The target was a DUF4248 domain-containing protein from Bacteroidaceae, or possibly one domain of it: MFDGLPEKGYICIKTKRTYMENFQIRSYGKSELALCYSPDITESAARRKLMRWIDRKPGLMGAMRAAGYNELSHTFLPLEVKLIVEALGEP

The starting binder was an antibody Fv: VH: QVQLVQSGAEVKKPGASVKVSCKAFGYDFDDYIIHWVRQAPGQGLEWVGWIIPQYDVTNYAQKFQGRVTMTRDTSISTAYMELSRLRSDDTAVYYCARSPLDTTAGLYLDYWGQGTMVTVSS VL: DIQMTQSPSSVSASVGDRVTIACRASQSVGSKLNWYQQRPGKAPQLLIYAASRLQSGVPSRFSGSGSGTDFTLTINSLQPEDFATYYCQQSSSSPLTFGGGTKLEIK

Modelled complex:
């Protein structure tokens, strides 16, 4: 939980606003990455929206499963994040 | 008909690199994953890694990480595997093979190239 | 890594025999288990995927069964062209791994 100072999950995509650096390929929480793409809605709504985009992108869910995607996990692994970003663009 | 056609045999010295090509025919190259599998003389099959041509994303077996690079050119439906810092135990037949991006039934290698013999000798 | 153990490593059989080849995974792979045939000097060819699904063009004398850790490939009424090496392969987790092979020889 924040104590007034943002953590990675809140401001990861704000790098475009603050210093124009490339998005980092690393492990992300599923809600963390989803909020990077849709920062102005709830965690739950952001996750559903990101998963809809992934499901609708041809071959992307197949590729993520090939990389070891676990629907029960709270995180995307770095290879999964790379797939998402290559398919959907950076947040 | 679906076909994967590989480049010809290579003879290399230890320390060199080799790049093997795999040209795909008869299907939409972007709808499939390309795997590389090798077989040392008289031995079994060893998975090297895969590339997803549609997204240019790769996944390598840990033992090859840092020595293998898989690439593709979608305009000519061709995948490549480059293996560097070759040593004698890299002597093997290298196969490319495809699997569907629909992975609900898992990753199964439904069509294979003819293989490329790579011989590493001093 | 998931280790795949095949048995036997070789088997001698006659045309017309029924042959069963076993494959055991070191941990559950569900139904993500495939079988390949490799004739001498040739690339492997897919026979069975998802444990029991016959690849298009493969004769019905081939069948696969099992789930989890224990799998079998059965060849009913062995034909001359079936003398080859057979490999199982799991795709439940990376890296993809193959069994050590079973060589089927003519008696």
């Amino acid at each position: 939980m924040f104590d007034g100072l943002p953590e990675k999950g809140y401001i990861c995509i704000k790098t475009k606003r603050t210093y124009m650096e490339n998005f980092q390929i690393r492990s992300y929480g599923k809600s963390e990455l989803a909020l990077c793409y849709s920062p102005d809605i709830t965690e739950s709504a952001a996750r559903r929206k990101l998963m809809r985009w992934i499901d609708r992108k041809p071959g992307l869910m197949g590729a993520m499963r090939a990389a070891g995607y676990n629907e029960l996990s709270h995180t995307f692994l770095p290879l999964e994040v790379k797939l998402i970003v290559e398919a959907l663009g950076e947040p | 008909q679906v076909q994967l056609v590989q480049s010809g045999a290579e003879v290399k010295k230890p320390g060199a690199s080799v790049k093997v090509s795999c040209k795909a025919f008869g299907y939409d190259f972007d709808d499939y994953i390309i795997h590389w599998v090798r077989q040392a003389p008289g031995q079994g099959l060893e998975w090297v890694g895969w590339i997803i041509p549609q997204y240019d994303v790769t996944n390598y077996a840990q033992k090859f990480q840092g020595r293998v690079t898989m690439t593709r050119d979608t305009s000519i439906s061709t995948a490549y595997m480059e293996l560097s810092r070759l040593r004698s135990d890299d002597t093997a037949v290298y196969y490319c093979a495809r699997s569907p991006l629909d992975t609900t039934a898992g990753l199964y290698l439904d069509y294979w190239g003819q293989g490329t013999m790579v011989t590493v000798s001093s | 890594d998931i280790q795949m153990t095949q048995s036997p490593s070789s088997v001698s059989a006659s045309v017309g025999d029924r042959v069963t080849i076993a494959c055991r995974a070191s941990q559950s792979v569900g139904s993500k288990l495939n079988w390949y045939q490799q004739r001498p000097g040739k690339a492997p060819q897919l026979l069975i995927y998802a444990a029991s699904r016959l690849q298009s063009g493969v004769p019905s004398r081939f069948s696969g069964s099992g789930s989890g850790t224990d799998f079998t490939l059965t060849i009913n009424s062995l034909q001359p062209e079936d003398f080859a090496t057979y490999y199982c392969q799991q795709s439940s987790s990376s890296p993809l791994t193959f069994g050590g092979g079973t060589k089927l020889e003519i008696k």

All structures and changes in binding described here were computed, and none was measured. Residues are numbered sequentially along each chain, not by an antibody numbering scheme.

The site comprised a target loop at K57 to G59 and helical stretches spanning L60 to A67 and L79 to A87. Its glycines and alanines offered exposed backbone and small nonpolar surfaces beside several leucines. In CDR-H2, heavy W50 lay against target A66 and A67, heavy I52 against A63, heavy V57 against K82 and L83, and heavy N59 against L79. Heavy Q54 and Y55 both hydrogen-bonded to the backbone of target P58, and the tyrosine also met L60, L83, E86 and A87. In CDR-H3, heavy L101 covered target G59 and A63, heavy T103 engaged G62, and heavy L107 rested on A66.

When heavy I52F+L107R was applied to the starting design, predicted binding weakened sharply. The original side chains had touched target A63 and A66, but the variant could not be placed reliably. A bulky ring and a charge may both be poor partners for these alanines, though their effects could not be separated.

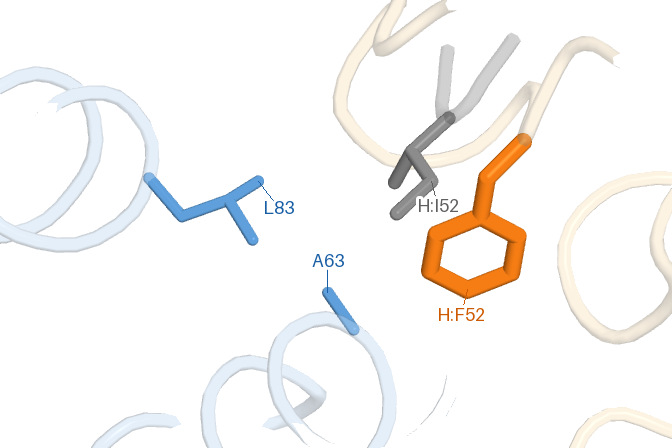
Heavy I52F is shown near target A63 and L83, with the old side chain gray, the new one orange and target residues blue. Dashes in these pictures mark polar contacts in a single prediction; the discussion ignores those that don't recur across predictions.

With heavy Q54L included, the binder was predicted to outbind the starting design. Leucine gave up the hydrogen bond to target P58 and only grazed P58 and G59, so the contacts did not explain the gain. Perhaps the bond was dispensable while heavy Y55 engaged the same backbone. This variant became the current lead.

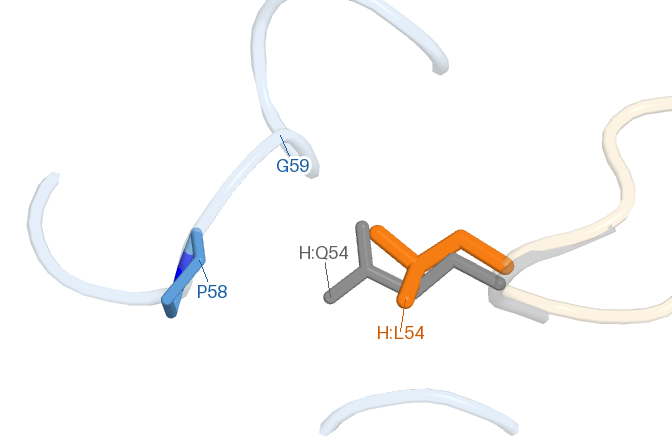
Heavy Q54L is shown beside target P58 and G59.

Modelled binding under heavy T103Q+L107F was impaired relative to the current lead. Threonine had hydrogen-bonded to the backbone of target G62, whereas the longer glutamine lay against R65 and A66. Phenylalanine stayed on target A66. Although heavy Y55 and L101 gained contacts, one or both larger side chains apparently fitted less well.

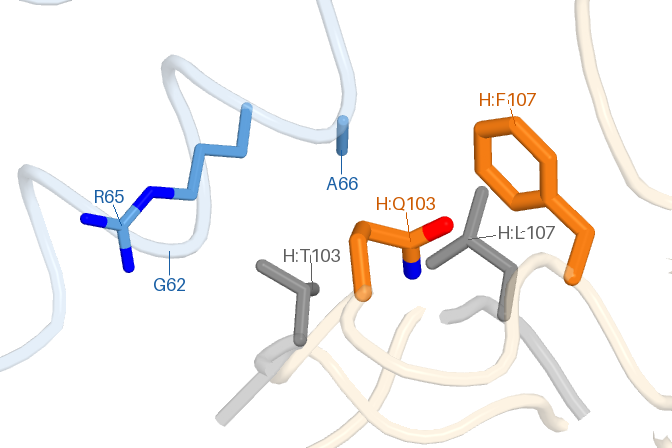
Heavy T103Q+L107F is shown with target G62, R65 and A66.

When heavy V57F was applied, computed binding fell steeply. In the current lead, valine sat against target L79, L83 and E86, while the variant had no dependable bound arrangement. The space against this helix was probably too tight for a phenyl ring.

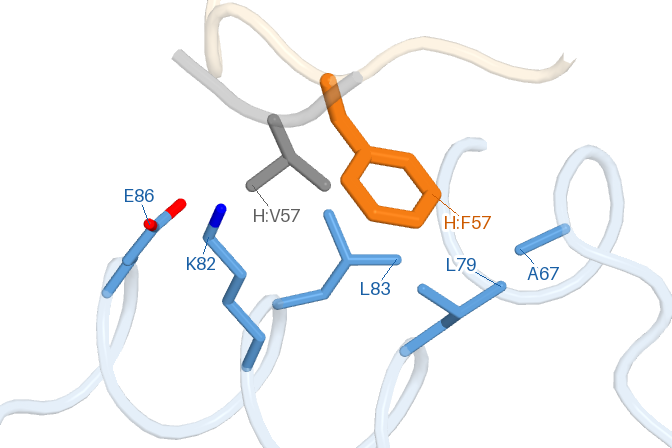
Heavy V57F is shown with target A67, L79, K82, L83 and E86.

With heavy Y55I included, the binder was expected to fall far short of the current lead. No trustworthy placement emerged. Isoleucine is hydrophobic, but it lacks the flat ring and hydroxyl with which tyrosine had spanned target L60, L83, E86 and A87 and bonded to P58.

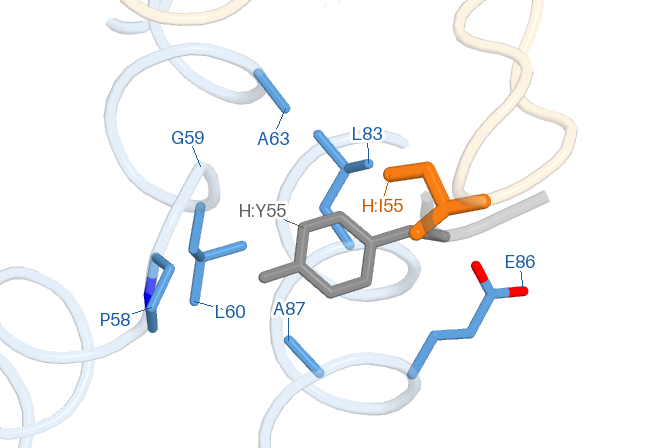
Heavy Y55I is shown among target P58, L60, L83, E86 and A87.

Predicted binding under heavy D28T was greatly improved. Neither residue at this CDR-H1 position touched the target consistently. Elsewhere, heavy Y55 gained contact with target K57, and heavy V57 lost target L79. Removing a negative charge may have altered the electrostatics or loop shape, but the contacts did not account for so large a gain. The current lead now carried heavy D28T+Q54L.

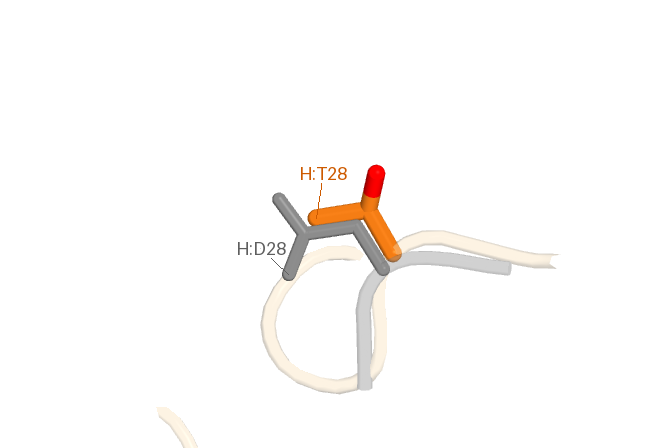
Heavy D28T is shown with no target residue near enough to draw.

When heavy Y55H+N59R was applied, modelled binding became much weaker. The variant had no reliable position on the target. Histidine offered a smaller, more polar ring where tyrosine had reached from target K57 to A87, and arginine brought length and charge where asparagine had met target L79. Either could have been responsible.

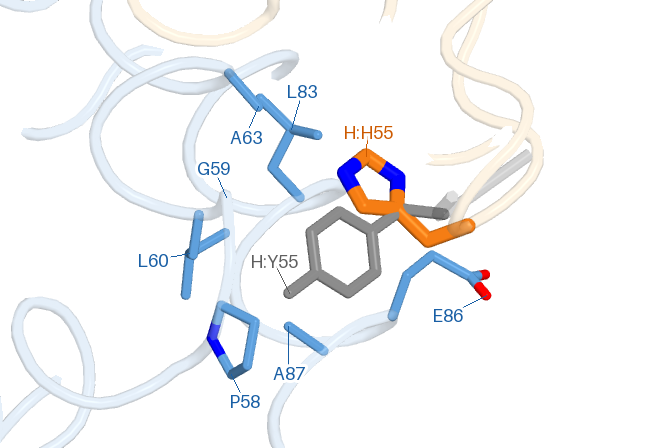
Heavy Y55H, overlaid on the earlier design's pose, is shown with target P58, L60, L83, E86 and A87.

With heavy D30T+T103S included, the binder was predicted to outbind the current lead. Heavy position 30 made no lasting contact before or after. Serine gave up threonine's bond to target G62 and only brushed R65, while neighbouring heavy T104 came to rest against that arginine. The benefit could have come from removing another CDR-H1 charge, from a resettled CDR-H3, or both. The two changes joined the current lead.

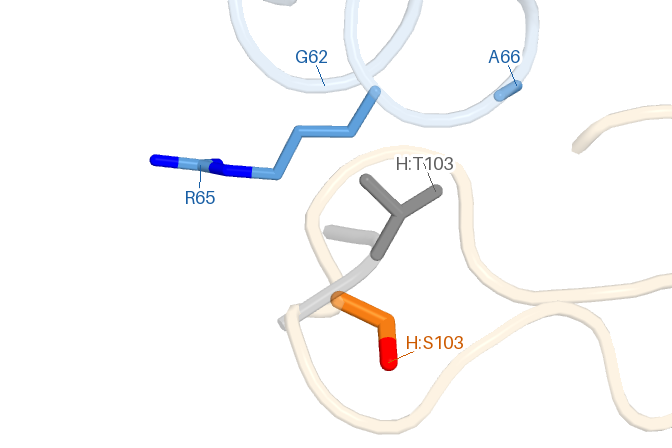
Heavy T103S is shown near target G62, R65 and A66.

Computed binding under heavy D102E+L107F was impaired. Aspartate had only skimmed target G62 and R65, whereas glutamate hydrogen-bonded to the backbone of G59, so an added bond did not ensure a gain. Phenylalanine kept the contact with target A66. Its presence in two weaker variants cast suspicion on it without isolating it.

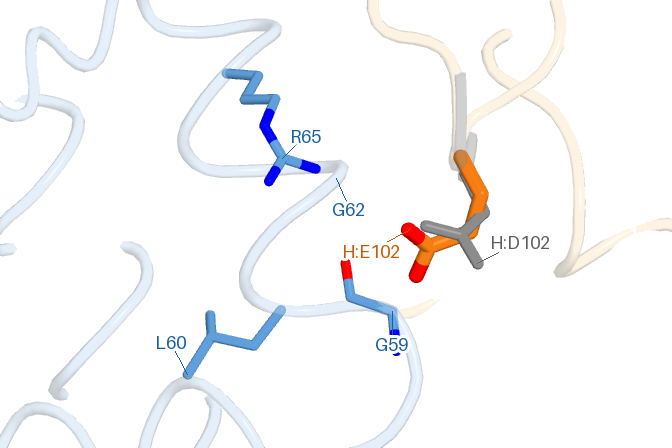
Heavy D102E is shown with target G59, L60, G62 and R65.

When heavy L107Y+Y108I was applied, predicted binding weakened greatly. The new tyrosine stayed on target A66 and added a hydrogen bond to its backbone, but heavy Y55 lost target K57 and heavy T104 lost target R65. Heavy position 108 had no consistent contact in either form, though its ring may have supported CDR-H3.

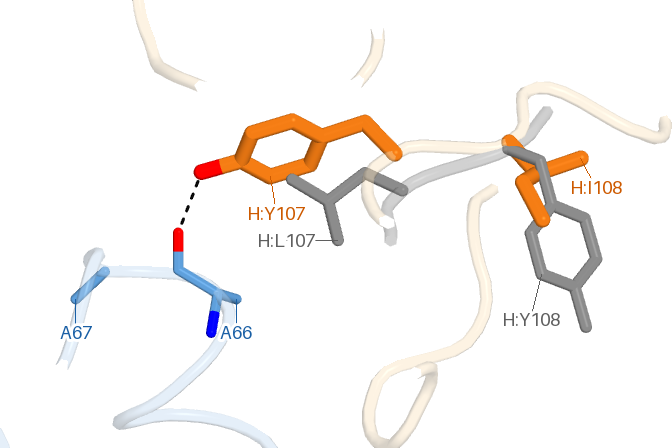
Heavy L107Y+Y108I is shown beside target A66 and A67.

With heavy W50M+L54N included, the binder was expected to trail the current lead by a wide margin. Tryptophan had bridged target A66 and L79, while methionine reached only A66. Asparagine, like leucine, hardly met target P58. The contacts of heavy Y55 with target K57 and heavy T104 with target R65 also disappeared. Losing the broad indole was a plausible cause, though it was not tested alone.

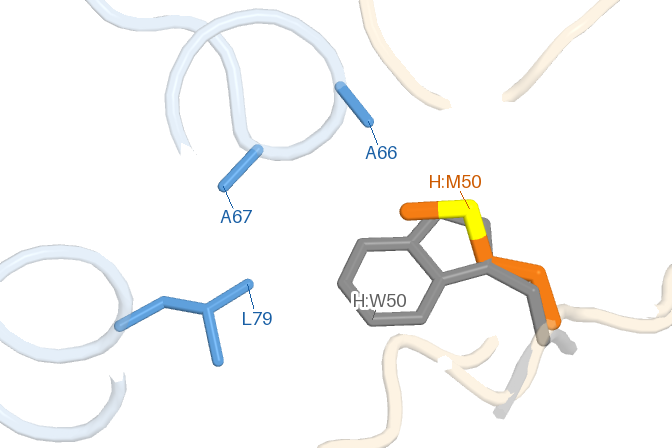
Heavy W50M is shown with target A66, A67 and L79.

Modelled binding under heavy Y55F+D102P was reduced. Phenylalanine settled among target G59, L60, A63, L83 and A87, but had no hydroxyl to bond to P58. Proline lay against target G62, R65 and A66, while heavy T104 lost its contact with R65. The missing bond or a stiffened CDR-H3 may have outweighed the new packing.

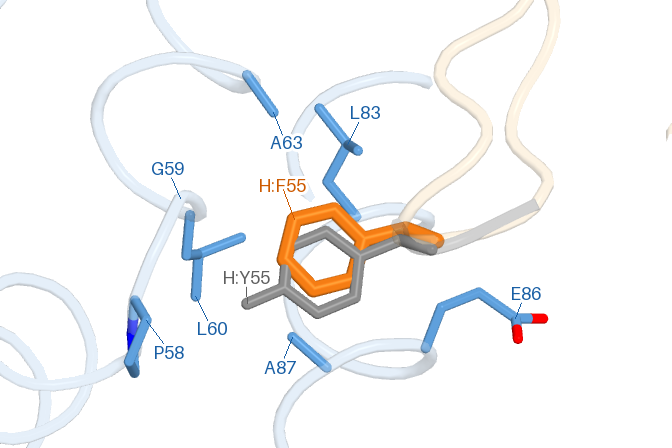
Heavy Y55F is shown among target P58, G59, L60, A63, L83 and A87.

When light S31N was applied, predicted binding stayed about the same. Neither side chain at this CDR-L1 position engaged the target steadily, consistent with a mild polar swap outside the interface. The change was not kept.

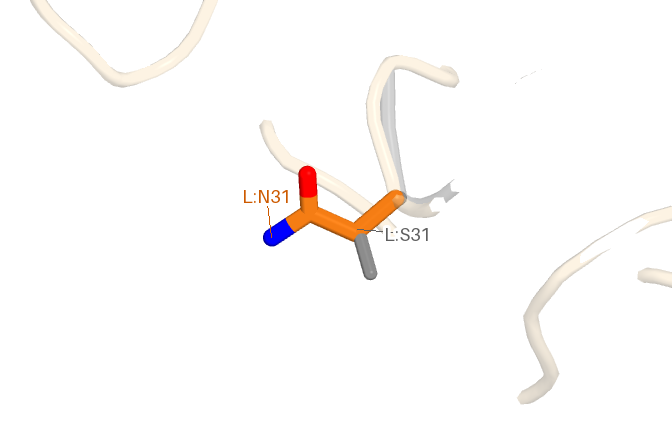
Light S31N is shown with no target residue close enough to appear.

With heavy L54Q+Y55F included, the binder was expected to track the current lead closely. Phenylalanine again made nonpolar contacts without bonding to target P58, but the restored glutamine supplied a bond to that backbone. This suggested that either position could provide the donor, which would also fit glutamine being dispensable alongside tyrosine. The current lead was retained.

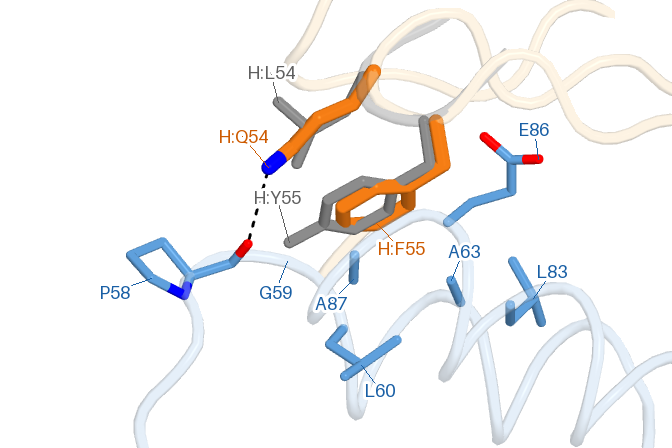
Heavy L54Q+Y55F is shown with target P58, G59, L60, A63, L83 and A87.

Computed binding under heavy Y55D was severely impaired. No convincing complex was obtained. Aspartate removed the ring and would have put a negative charge near target L60, A87 and the acidic E86, probably an unfavorable setting for it.

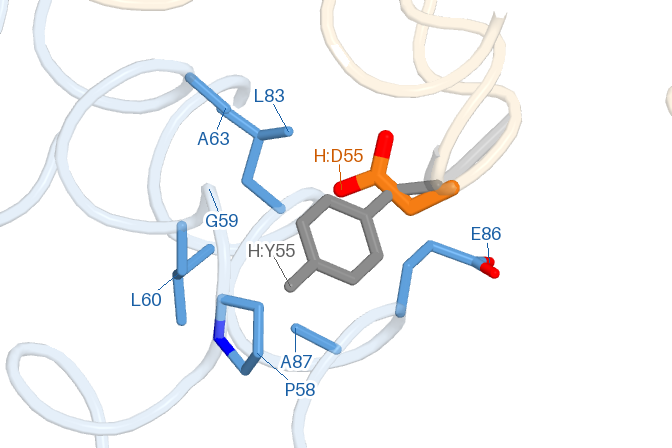
Heavy Y55D, overlaid on the earlier design's pose, is shown with target P58, L60, L83, E86 and A87.

When heavy I52T+D102Q was applied, modelled binding dropped sharply. Isoleucine had sat against target A63, whereas the smaller, polar threonine only grazed A63 and L83. Glutamine, like the aspartate before it, made only glancing contact. Heavy W50 gained target A67, but lost packing on A63 may have mattered more, although neither change was isolated.

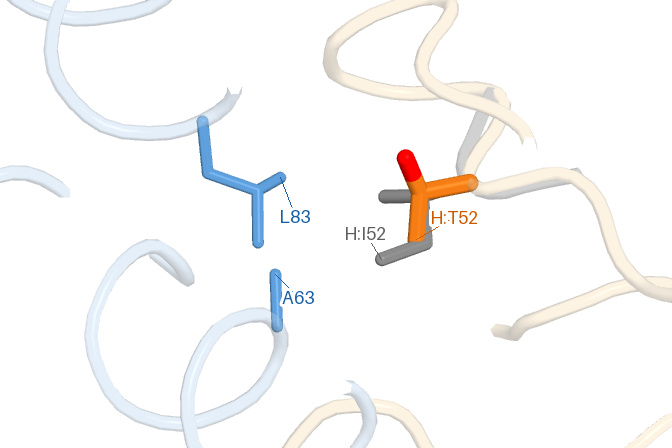
Heavy I52T is shown near target A63 and L83.

With heavy V57I+L107M included, the binder was predicted to underperform the current lead. Isoleucine kept target K82 and L83 but lost E86, methionine remained on target A66, and heavy Y55 lost target K57. Even conservative hydrophobic changes seemed able to disturb the fit.

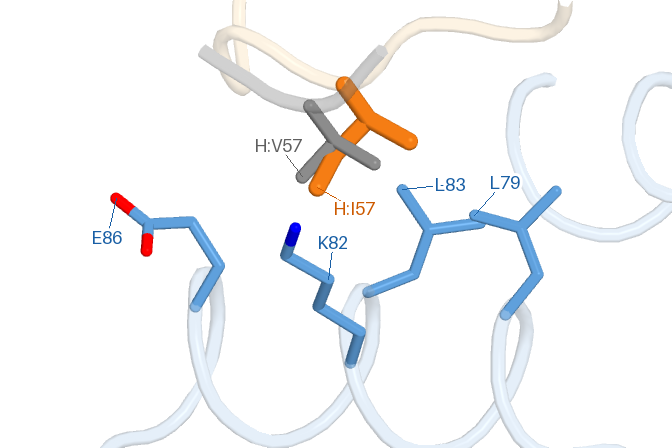
Heavy V57I is shown with target L79, K82, L83 and E86.

The best design overall carried heavy D28T+D30T+Q54L+T103S and was predicted to bind far better than the start, with a confidently modelled interface: VH: QVQLVQSGAEVKKPGASVKVSCKAFGYTFTDYIIHWVRQAPGQGLEWVGWIIPLYDVTNYAQKFQGRVTMTRDTSISTAYMELSRLRSDDTAVYYCARSPLDSTAGLYLDYWGQGTMVTVSS VL: DIQMTQSPSSVSASVGDRVTIACRASQSVGSKLNWYQQRPGKAPQLLIYAASRLQSGVPSRFSGSGSGTDFTLTINSLQPEDFATYYCQQSSSSPLTFGGGTKLEIK

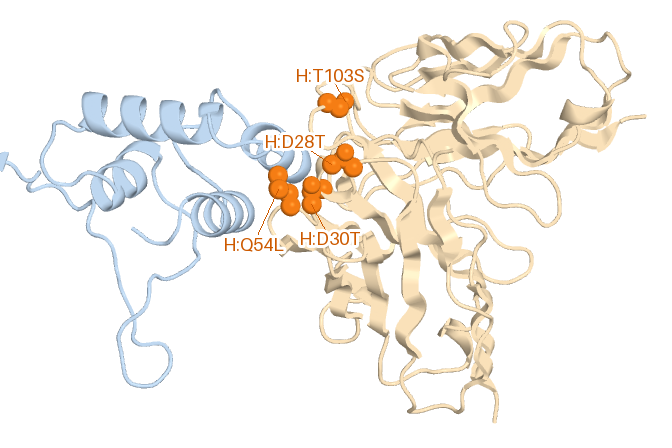
The whole final complex is shown with the target pale blue, the binder pale orange and side chains that differ from the start as orange spheres.

Against this target, the predictions favored a largely nonpolar interface carried by the heavy chain. Heavy position 55 called for a large aromatic ring near target L60 and A87, with a hydrogen bond to the P58 backbone from tyrosine itself or, apparently, from heavy Q54. Around it, the favored design kept broad heavy W50 across target A66 and L79, aliphatic heavy I52 on target A63, compact heavy V57 against target K82, L83 and E86, and neutral heavy N59 by target L79. Heavy L101 and L107 covered target G59, A63 and A66, while heavy T104 met target R65.

The predicted gains came at the margins of this core: threonine for aspartate at heavy 28, leucine at heavy 54, and threonine at heavy 30 together with serine at heavy 103. The predictions disfavored isoleucine or aspartate at heavy 55 and a bulky ring at heavy 57. On the weaker evidence of paired changes, they also argued against shrinking heavy W50 or replacing heavy I52, D102 or L107, even when a replacement added a hydrogen bond.